# Mutating a minibinder against an HD/PDEase domain-containing protein

The surface this binder covers is a patchwork of helices and loops on an HD/PDEase domain-containing protein from Bacillota. It offers positively charged arginines, a tyrosine-bearing helix that ends in a glycine turn, and a loop where a lysine sits beside a tryptophan.

Target sequence, possibly one domain of the protein: MDDKVDLIIKNNIFKYNLRKIEDLEKNRKYCKHDMQHFLDVARIMYIISLENDFNIPKYIIYTTALLHDIGRGEQYENGTAHNIASVQIAKEILHQCEYGDKQIDEILEAIGNHRNDTESFEGLSNLLYKCDKLSRDCVHCEASEGCKWPLGKRNFKINY

Starting binder, 83 residues long: NRDRYIAEAKALFKEIEKTDDLEEIKVLAIEILQILYRRDRNGSDAKRKKAEKRYKRFLVVIADTDDPEDAVFIAERLVALMQ

Here is the predicted structure of the unmutated complex.
């Protein structure tokens, strides 16, 4: 793994916001936003990228996945939309970890821009959105009986 | 008083638990948000402006979501903010 991803994980702003999400979501029954979720998204994104020859660097994929929901604590406390809050928080983290300006712009666009129901995985934003949905195991979900998602949106097979 | 706001909000949250309809969940979550706003708008101009800004931000988030589990969780967080 690229040293920049290690810098993200060790970054104090990242750790603070991850802990805030964990604390605020401790009573959340389904689909928590924790480190394991972010890594699952990253791994599925990288697998699909390799299978389709998208040529997206591994560390860009992992960075995008690790940061895409980092603003959820801000949403829960203050009502700022989590994609907007994630962009604001991620911008500071990426600067501290010395990412290039063009890389920062690409990552922040993917985090801030959500696309639904496109058939294509191509592009960092599309890849992020689709893999986020694929990352959840609904077969073993303890809260599946009370889940509000329609059955067609749930993952009853291992997807990657 | 605070206990009445919390009891009213909790009753609405129990109604959220009974439905899987995203639009129904949103309506009920907005009702909870309105209770929080009514509680928090009283006081100084600074407190009122802060409450109004937060109300508008949460209103957009609830209205725009396509994720019913997030809508339920945001409603739960709004009740928790009253406590």
């Amino acid at each position: 793994m690229d040293d920049k991803v290690d810098l993200i994980i060790k970054n104090n702003i990242f750790k603070y916001n991850l802990r805030k999400i964990e604390d605020l979501e401790k009573n959340r029954k389904y689909c928590k936003h924790d480190m394991q979720h972010f890594l699952d998204v990253a791994r599925i994104m990288y697998i699909i990228s390799l299978e389709n020859d998208f040529n997206i660097p591994k560390y860009i994929i992992y960075t995008t996945a690790l940061l895409h929901d980092i603003g959820r604590g801000e949403q829960y406390e203050n009502g700022t939309a989590h994609n907007i809050a994630s962009v604001q928080i991620a911008k500071e983290i990426l600067h501290q970890c010395e990412y290039g300006d063009k890389q920062i712009d690409e990552i922040l666009e993917a985090i801030g821009n959500h696309r639904n129901d496109t058939e294509s995985f191509e592009g960092l934003s599309n890849l992020l959105y689709k893999c986020d949905k694929l990352s959840r195991d609904c077969v073993h979900c303890e809260a599946s009986e009370g889940c509000k998602w329609p059955l067609g949106k749930r993952n009853f097979k291992i997807n990657y | 008083n605070r206990d009445r706001y919390i009891a009213e909000a909790k009753a609405l949250f129990k109604e959220i638990e009974k439905t899987d309809d995203l639009e129904e969940i949103k309506v009920l979550a907005i009702e909870i948000l309105q209770i929080l706003y009514r509680r928090d708008r009283n006081g100084s101009d600074a407190k009122r402006k802060k409450a109004e800004k937060r109300y508008k931000r949460f209103l957009v988030v609830i209205a725009d979501t396509d994720d019913p589990e997030d809508a339920v969780f945001i409603a739960e967080r709004l009740v928790a903010l009253m406590q």

Binder helix 4 lies against target E25, R28, Y30, R72 and Y76, while helix 3 covers the turn around target G79. Target K148 and W149 meet the start of helix 4 and nearby binder loops. All structures and outcomes here are computed, with each mutation judged from a predicted interface and nothing measured. Every trial begins from the incumbent, the best design so far.

## Trial 1: D66E and P68Y

With D66E and P68Y together, the modelled interface deteriorates sharply. Loop position 66 only grazes the target before and after. At the start of helix 4, proline rests against target K148 and W149, whereas tyrosine keeps only K148. Hydrogen bonds from binder E17 to K148 and binder D67 to W149 also vanish. The bulky ring may unsettle this corner, although neither mutation is tested alone. Both are dropped.

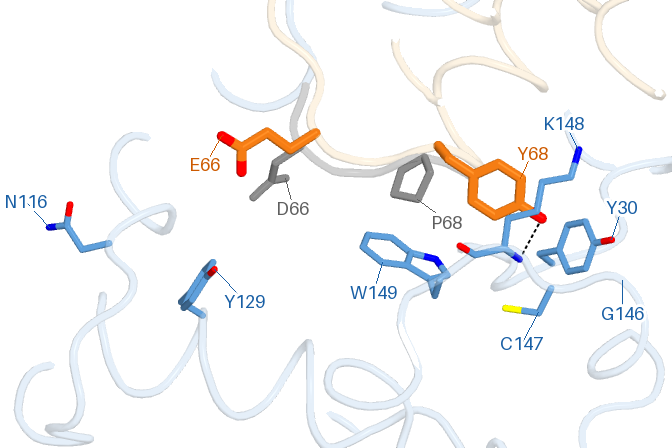
P68Y and D66E near target Y30, Y129, K148 and W149, with old side chains gray, new ones orange and target residues blue. These views use one predicted model apiece and draw its polar contacts as dashes; the text counts only contacts that most of the models share.

## Trial 2: D70N

D70N is predicted to be strongly deleterious. This helix 4 aspartate forms salt bridges with target R28 and R72. Asparagine, similar in shape but uncharged, instead hydrogen-bonds to target R72 and Q75, and binder R57 and D67 lose their hydrogen bonds across the interface. The arginines probably need a negative partner, so D70 stays.

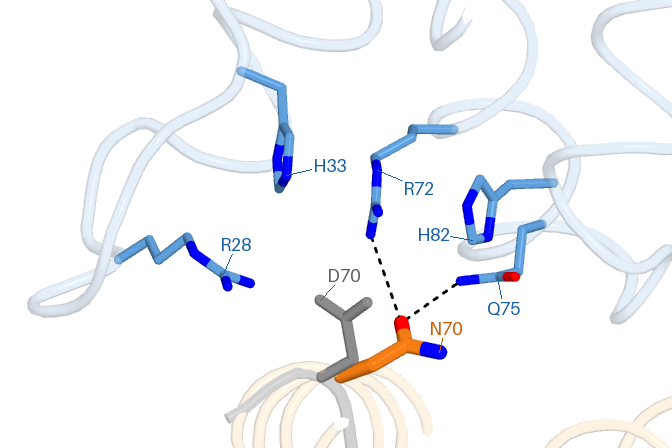
D70N with target R28, H33, R72, Q75 and H82.

## Trial 3: I16E and V61N

The design carrying I16E and V61N is predicted to bind much worse and is set aside. Position 16, in helix 1, merely brushes target K148 either way. In helix 3, valine sits against target Q75 and A81; asparagine hydrogen-bonds to Q75 but leaves A81. Binder E69 also loses its hydrogen bond to the K148 backbone. Replacing hydrophobic residues with polar ones may harm packing, but the blame cannot be divided.

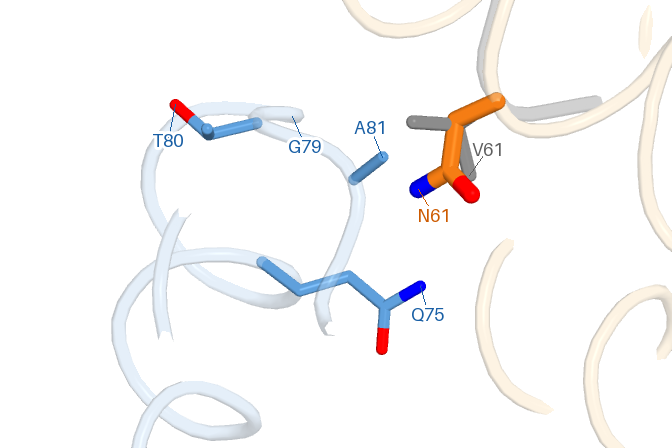
V61N with target Q75, G79, T80 and A81.

## Trial 4: R57F

R57F is predicted to be neutral. The helix 3 arginine lies along target N78 and G79 and hydrogen-bonds to the N78 backbone. Phenylalanine gives up that bond and settles against G79 and T80. Either the bond contributes little or the ring's packing compensates for it. A tie leaves the incumbent in place.

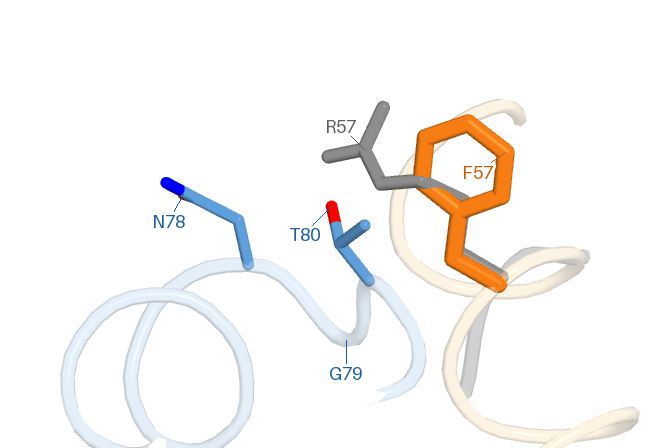
R57F with target N78, G79 and T80.

## Trial 5: D20N and D67S

The loop mutations D20N and D67S leave the modelled interface about as good as before. At position 20, a salt bridge to target K148 becomes a hydrogen bond with some packing. At 67, serine still touches target W149 but lacks the aspartate's hydrogen bond. Unlike the charge of binder D70, these charges appear dispensable. Neither mutation is kept.

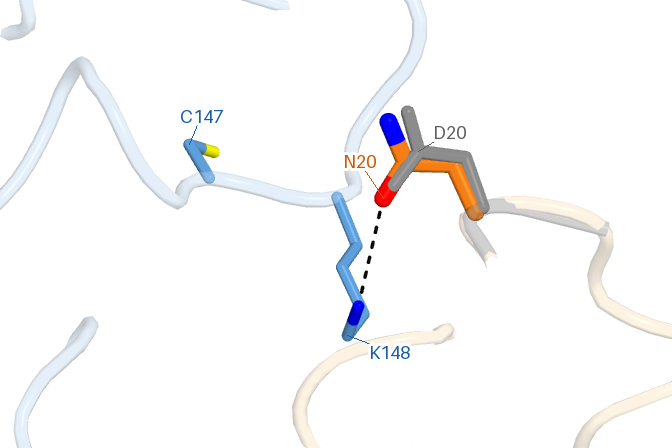
D20N with target C147 and K148.

## Trial 6: E69N

With E69N, the modelled interface improves. The helix 4 glutamate contacts target Y30, C147, K148 and W149. The shorter asparagine keeps Y30 and K148, including the hydrogen bond to the K148 backbone, and binder V72 now reaches Y30. A compact, neutral side chain may let the helix seat more comfortably, even while touching less of the target itself. This design becomes the incumbent.

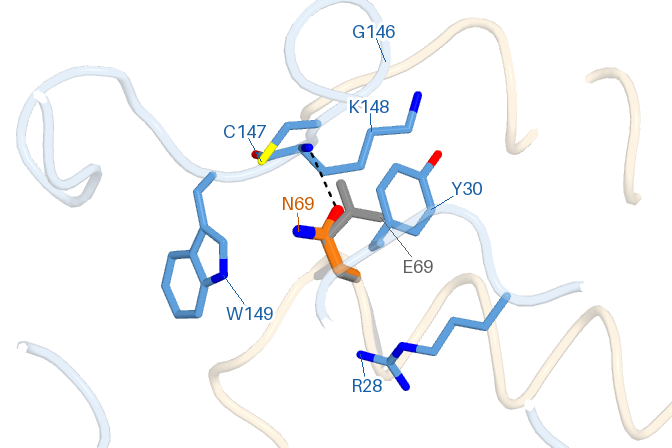
E69N with target R28, Y30, C147, K148 and W149.

## Trial 7: T19E

T19E makes no appreciable difference to predicted binding and is not retained. This loop residue hydrogen-bonds to target K148 through its own backbone, which glutamate supplies just as threonine does. That probably explains the indifference to an added charge.

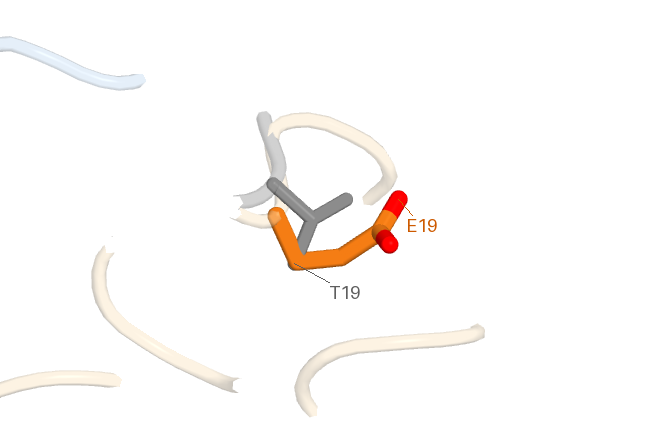
T19E, with no target residue near enough to be drawn.

## Trial 8: F73Y

The predicted effect of F73Y is neutral. The helix 4 phenylalanine nestles against target E25, R28 and Y76. Tyrosine preserves those contacts, reaches target L24 and N27, and hydrogen-bonds to the L24 backbone. Elsewhere, the backbone of binder D64 bonds to target R115, while binder V72 leaves target Y30. Gains and losses may cancel, and F73 remains.

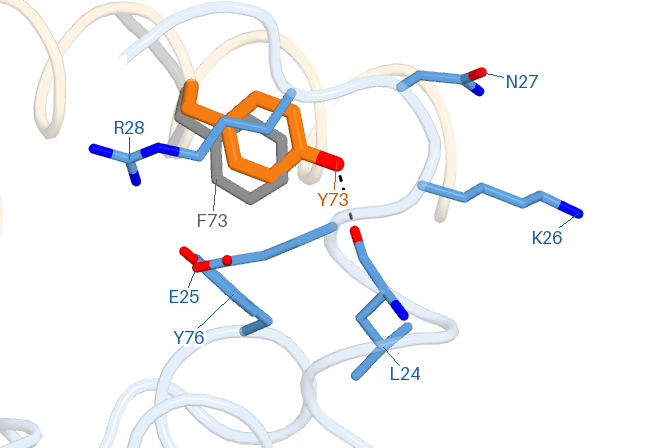
F73Y with target L24, E25, N27, R28 and Y76.

## Trial 9: D66N and E76Q

Together, D66N and E76Q are predicted to be beneficial. In the incumbent, loop residue D66 has a salt bridge to target R115; asparagine loses it and only skims target W149. In helix 4, E76 hardly meets target N27, but glutamine hydrogen-bonds to its backbone. An amide can donate a hydrogen bond where a carboxylate cannot, a plausible source of the gain, though this trial does not separate the mutations. Both join E69N in the incumbent.

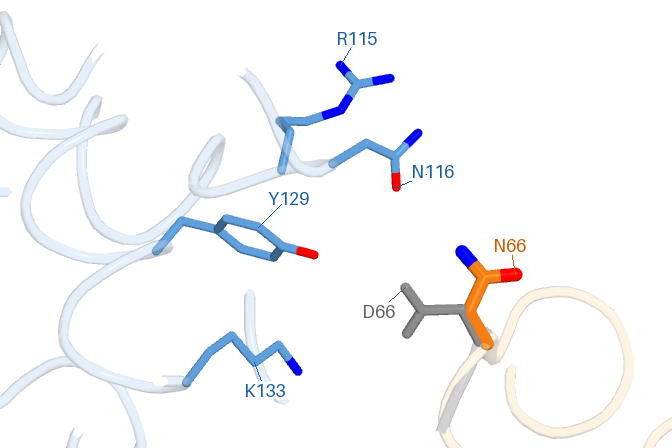
D66N with target R115, N116, Y129 and K133.

## Trial 10: T19S

With T19S, the modelled interface holds steady. Serine lacks threonine's methyl group but makes the same backbone hydrogen bond to target K148. As with glutamate, the loop's main chain seems to do the work. The incumbent keeps T19.

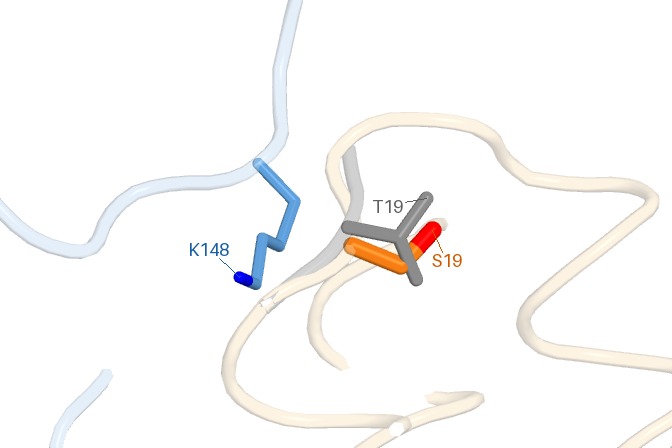
T19S with target K148.

## Trial 11: Q76A

The Q76A variant is predicted to bind worse. Alanine cannot make glutamine's hydrogen bond to the backbone of target N27 and has no stable target contact. Binder V72 also slips off target Y30. This single mutation supports the inference that glutamine contributed in trial 9, and Q76 stays.

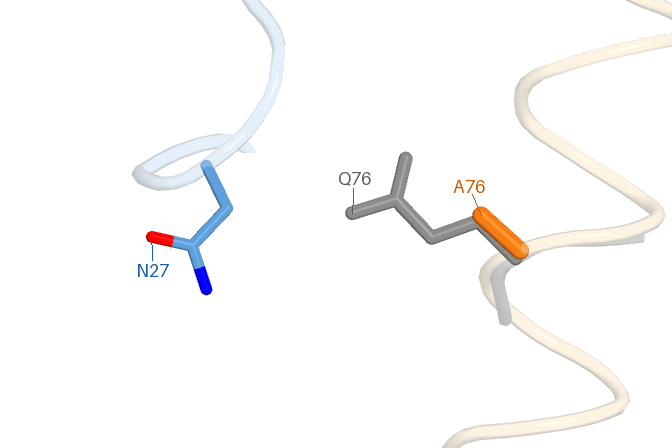
Q76A with target N27.

## Trial 12: D3E

D3E comes out neutral in the prediction. Neither acid at this helix 1 position makes lasting contact with the target, so lengthening the side chain presumably has little to affect. The incumbent is unchanged.

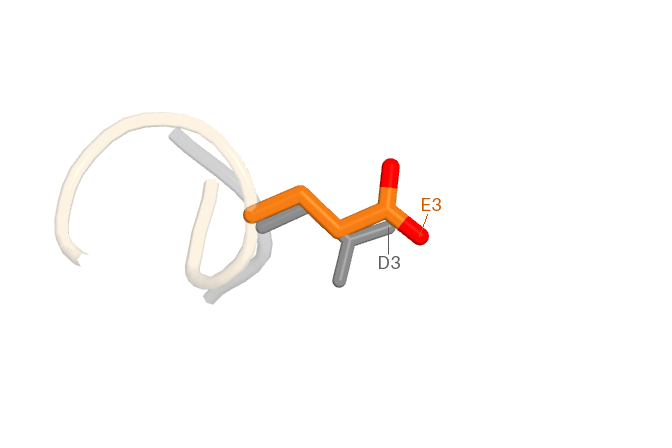
D3E, with no target residue close enough to appear.

## Trial 13: P68A and I74L

Combining P68A and I74L in helix 4 leaves predicted binding about the same. Alanine keeps target K148 but loses W149, which binder N69 now touches. Leucine keeps target Q75 but loses Y76. Proline thus appears replaceable by a small residue, and position 74 accepts a similar hydrophobic one, at least in this combination. Neither is carried forward.

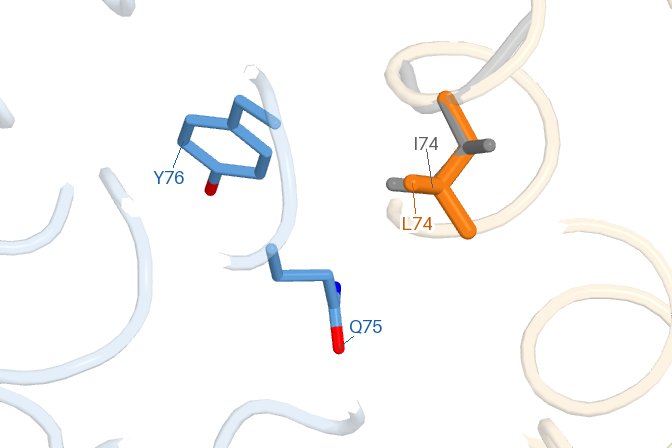
I74L with target Q75 and Y76.

## Trial 14: F58Q

With F58Q, the modelled interface deteriorates. The helix 3 phenylalanine covers target E77, N78 and G79, where glycine's lack of a side chain can let a flat ring approach the backbone. Glutamine makes only glancing contacts, and binder I74 loses target Q75 and Y76. New hydrogen bonds from binder I16 to target K148 and binder R77 to target Y76 apparently fail to compensate. F58 is retained.

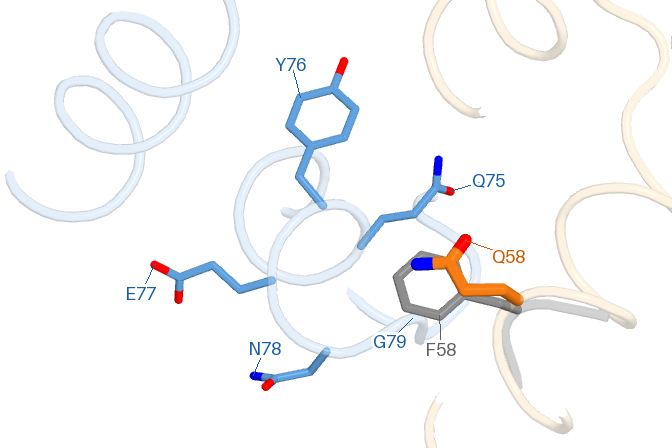
F58Q with target Q75, Y76, E77, N78 and G79.

## Trial 15: F58R and I74H

The pair F58R and I74H is predicted to be severely deleterious. Arginine scarcely reaches target E77 and G79, which the ring covered. Histidine keeps target Q75 but not Y76, and binder R77 loses Y76 too. More polar side chains probably disrupt a shared packing patch, though their individual effects are unknown. Both are discarded.

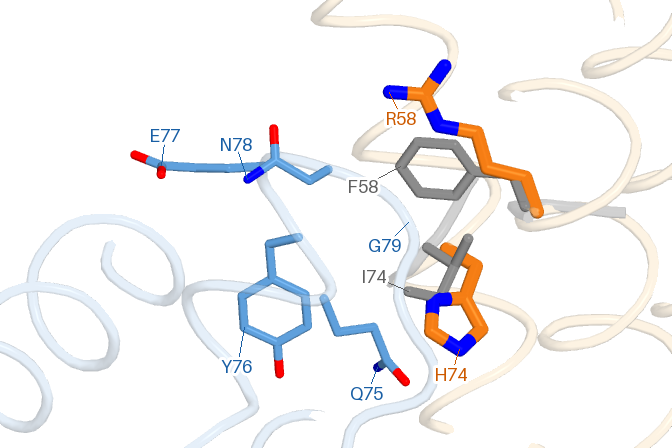
F58R and I74H with target residues Q75 through G79.

## Trial 16: T19S and N66D

T19S with N66D is predicted to bind about as well as the incumbent, which stands. Serine again preserves the backbone bond to target K148. The restored aspartate lightly touches target Y129 and W149, much as asparagine brushes W149, and the R115 salt bridge does not return. Since T19S alone is neutral, position 66 seems to matter little here, pointing to E76Q as the useful mutation in trial 9.

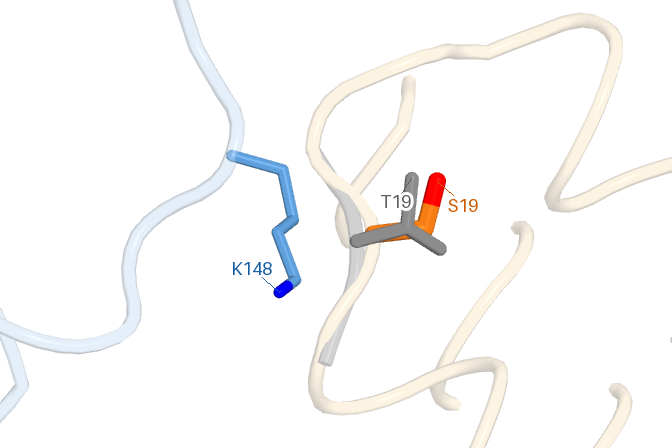
T19S beside target K148.

## Trial 17: F58L

F58L makes the modelled interface deteriorate greatly and is rejected. Of phenylalanine's contacts with target E77, N78 and G79, leucine retains only G79, and binder I74 again loses target Q75 and Y76. Hydrophobicity alone seems insufficient: the glutamine, arginine and leucine results all fit a need for a broad, flat ring. The contacts do not explain why leucine fares worse than glutamine.

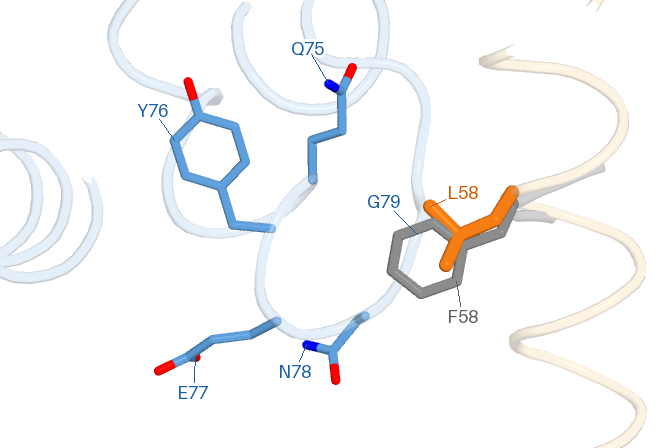
F58L with target Q75, Y76, E77, N78 and G79.

## The design with D66N, E69N and E76Q

The best design is the incumbent from trial 9. It is predicted to bind far better than the start, and its interface is modelled with confidence.

Final sequence: NRDRYIAEAKALFKEIEKTDDLEEIKVLAIEILQILYRRDRNGSDAKRKKAEKRYKRFLVVIADTNDPNDAVFIAQRLVALMQ

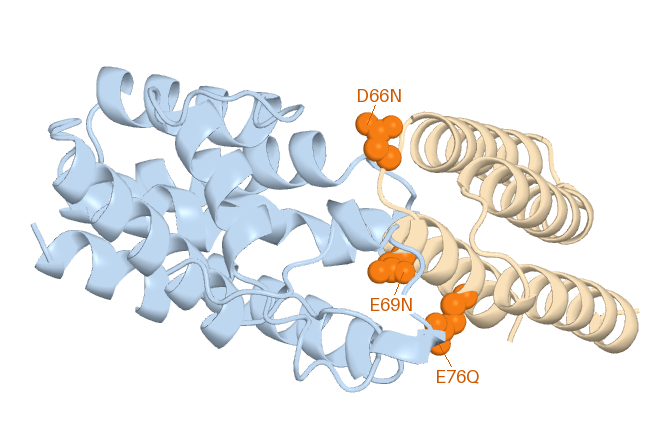
The whole final complex, with the target pale blue, the binder pale orange and the D66N, E69N and E76Q side chains as orange spheres.

## What this target wants from a binder

Along binder helix 4, the predictions favor a negative charge at position 70, facing target R28 and R72, and neutral amides nearby: asparagine at 69 for the backbone of target K148, and glutamine at 76 for that of target N27. Either phenylalanine or tyrosine suits position 73. On helix 3, they favor phenylalanine at 58 over the target's E77 to G79 turn. Nonpolar residues at binder 61 and 74 and a compact one at 68 also look preferable, although that evidence comes only from paired mutations.

Binder positions 3, 19, 20, 57 and 67 tolerate the substitutions tried, and 66 accepts aspartate or asparagine. The predictions argue against neutralizing D70, trading the F58 ring for a nonaromatic side chain or trimming Q76 to alanine, and more tentatively against bulk at 68 or polarity at 61 and 74.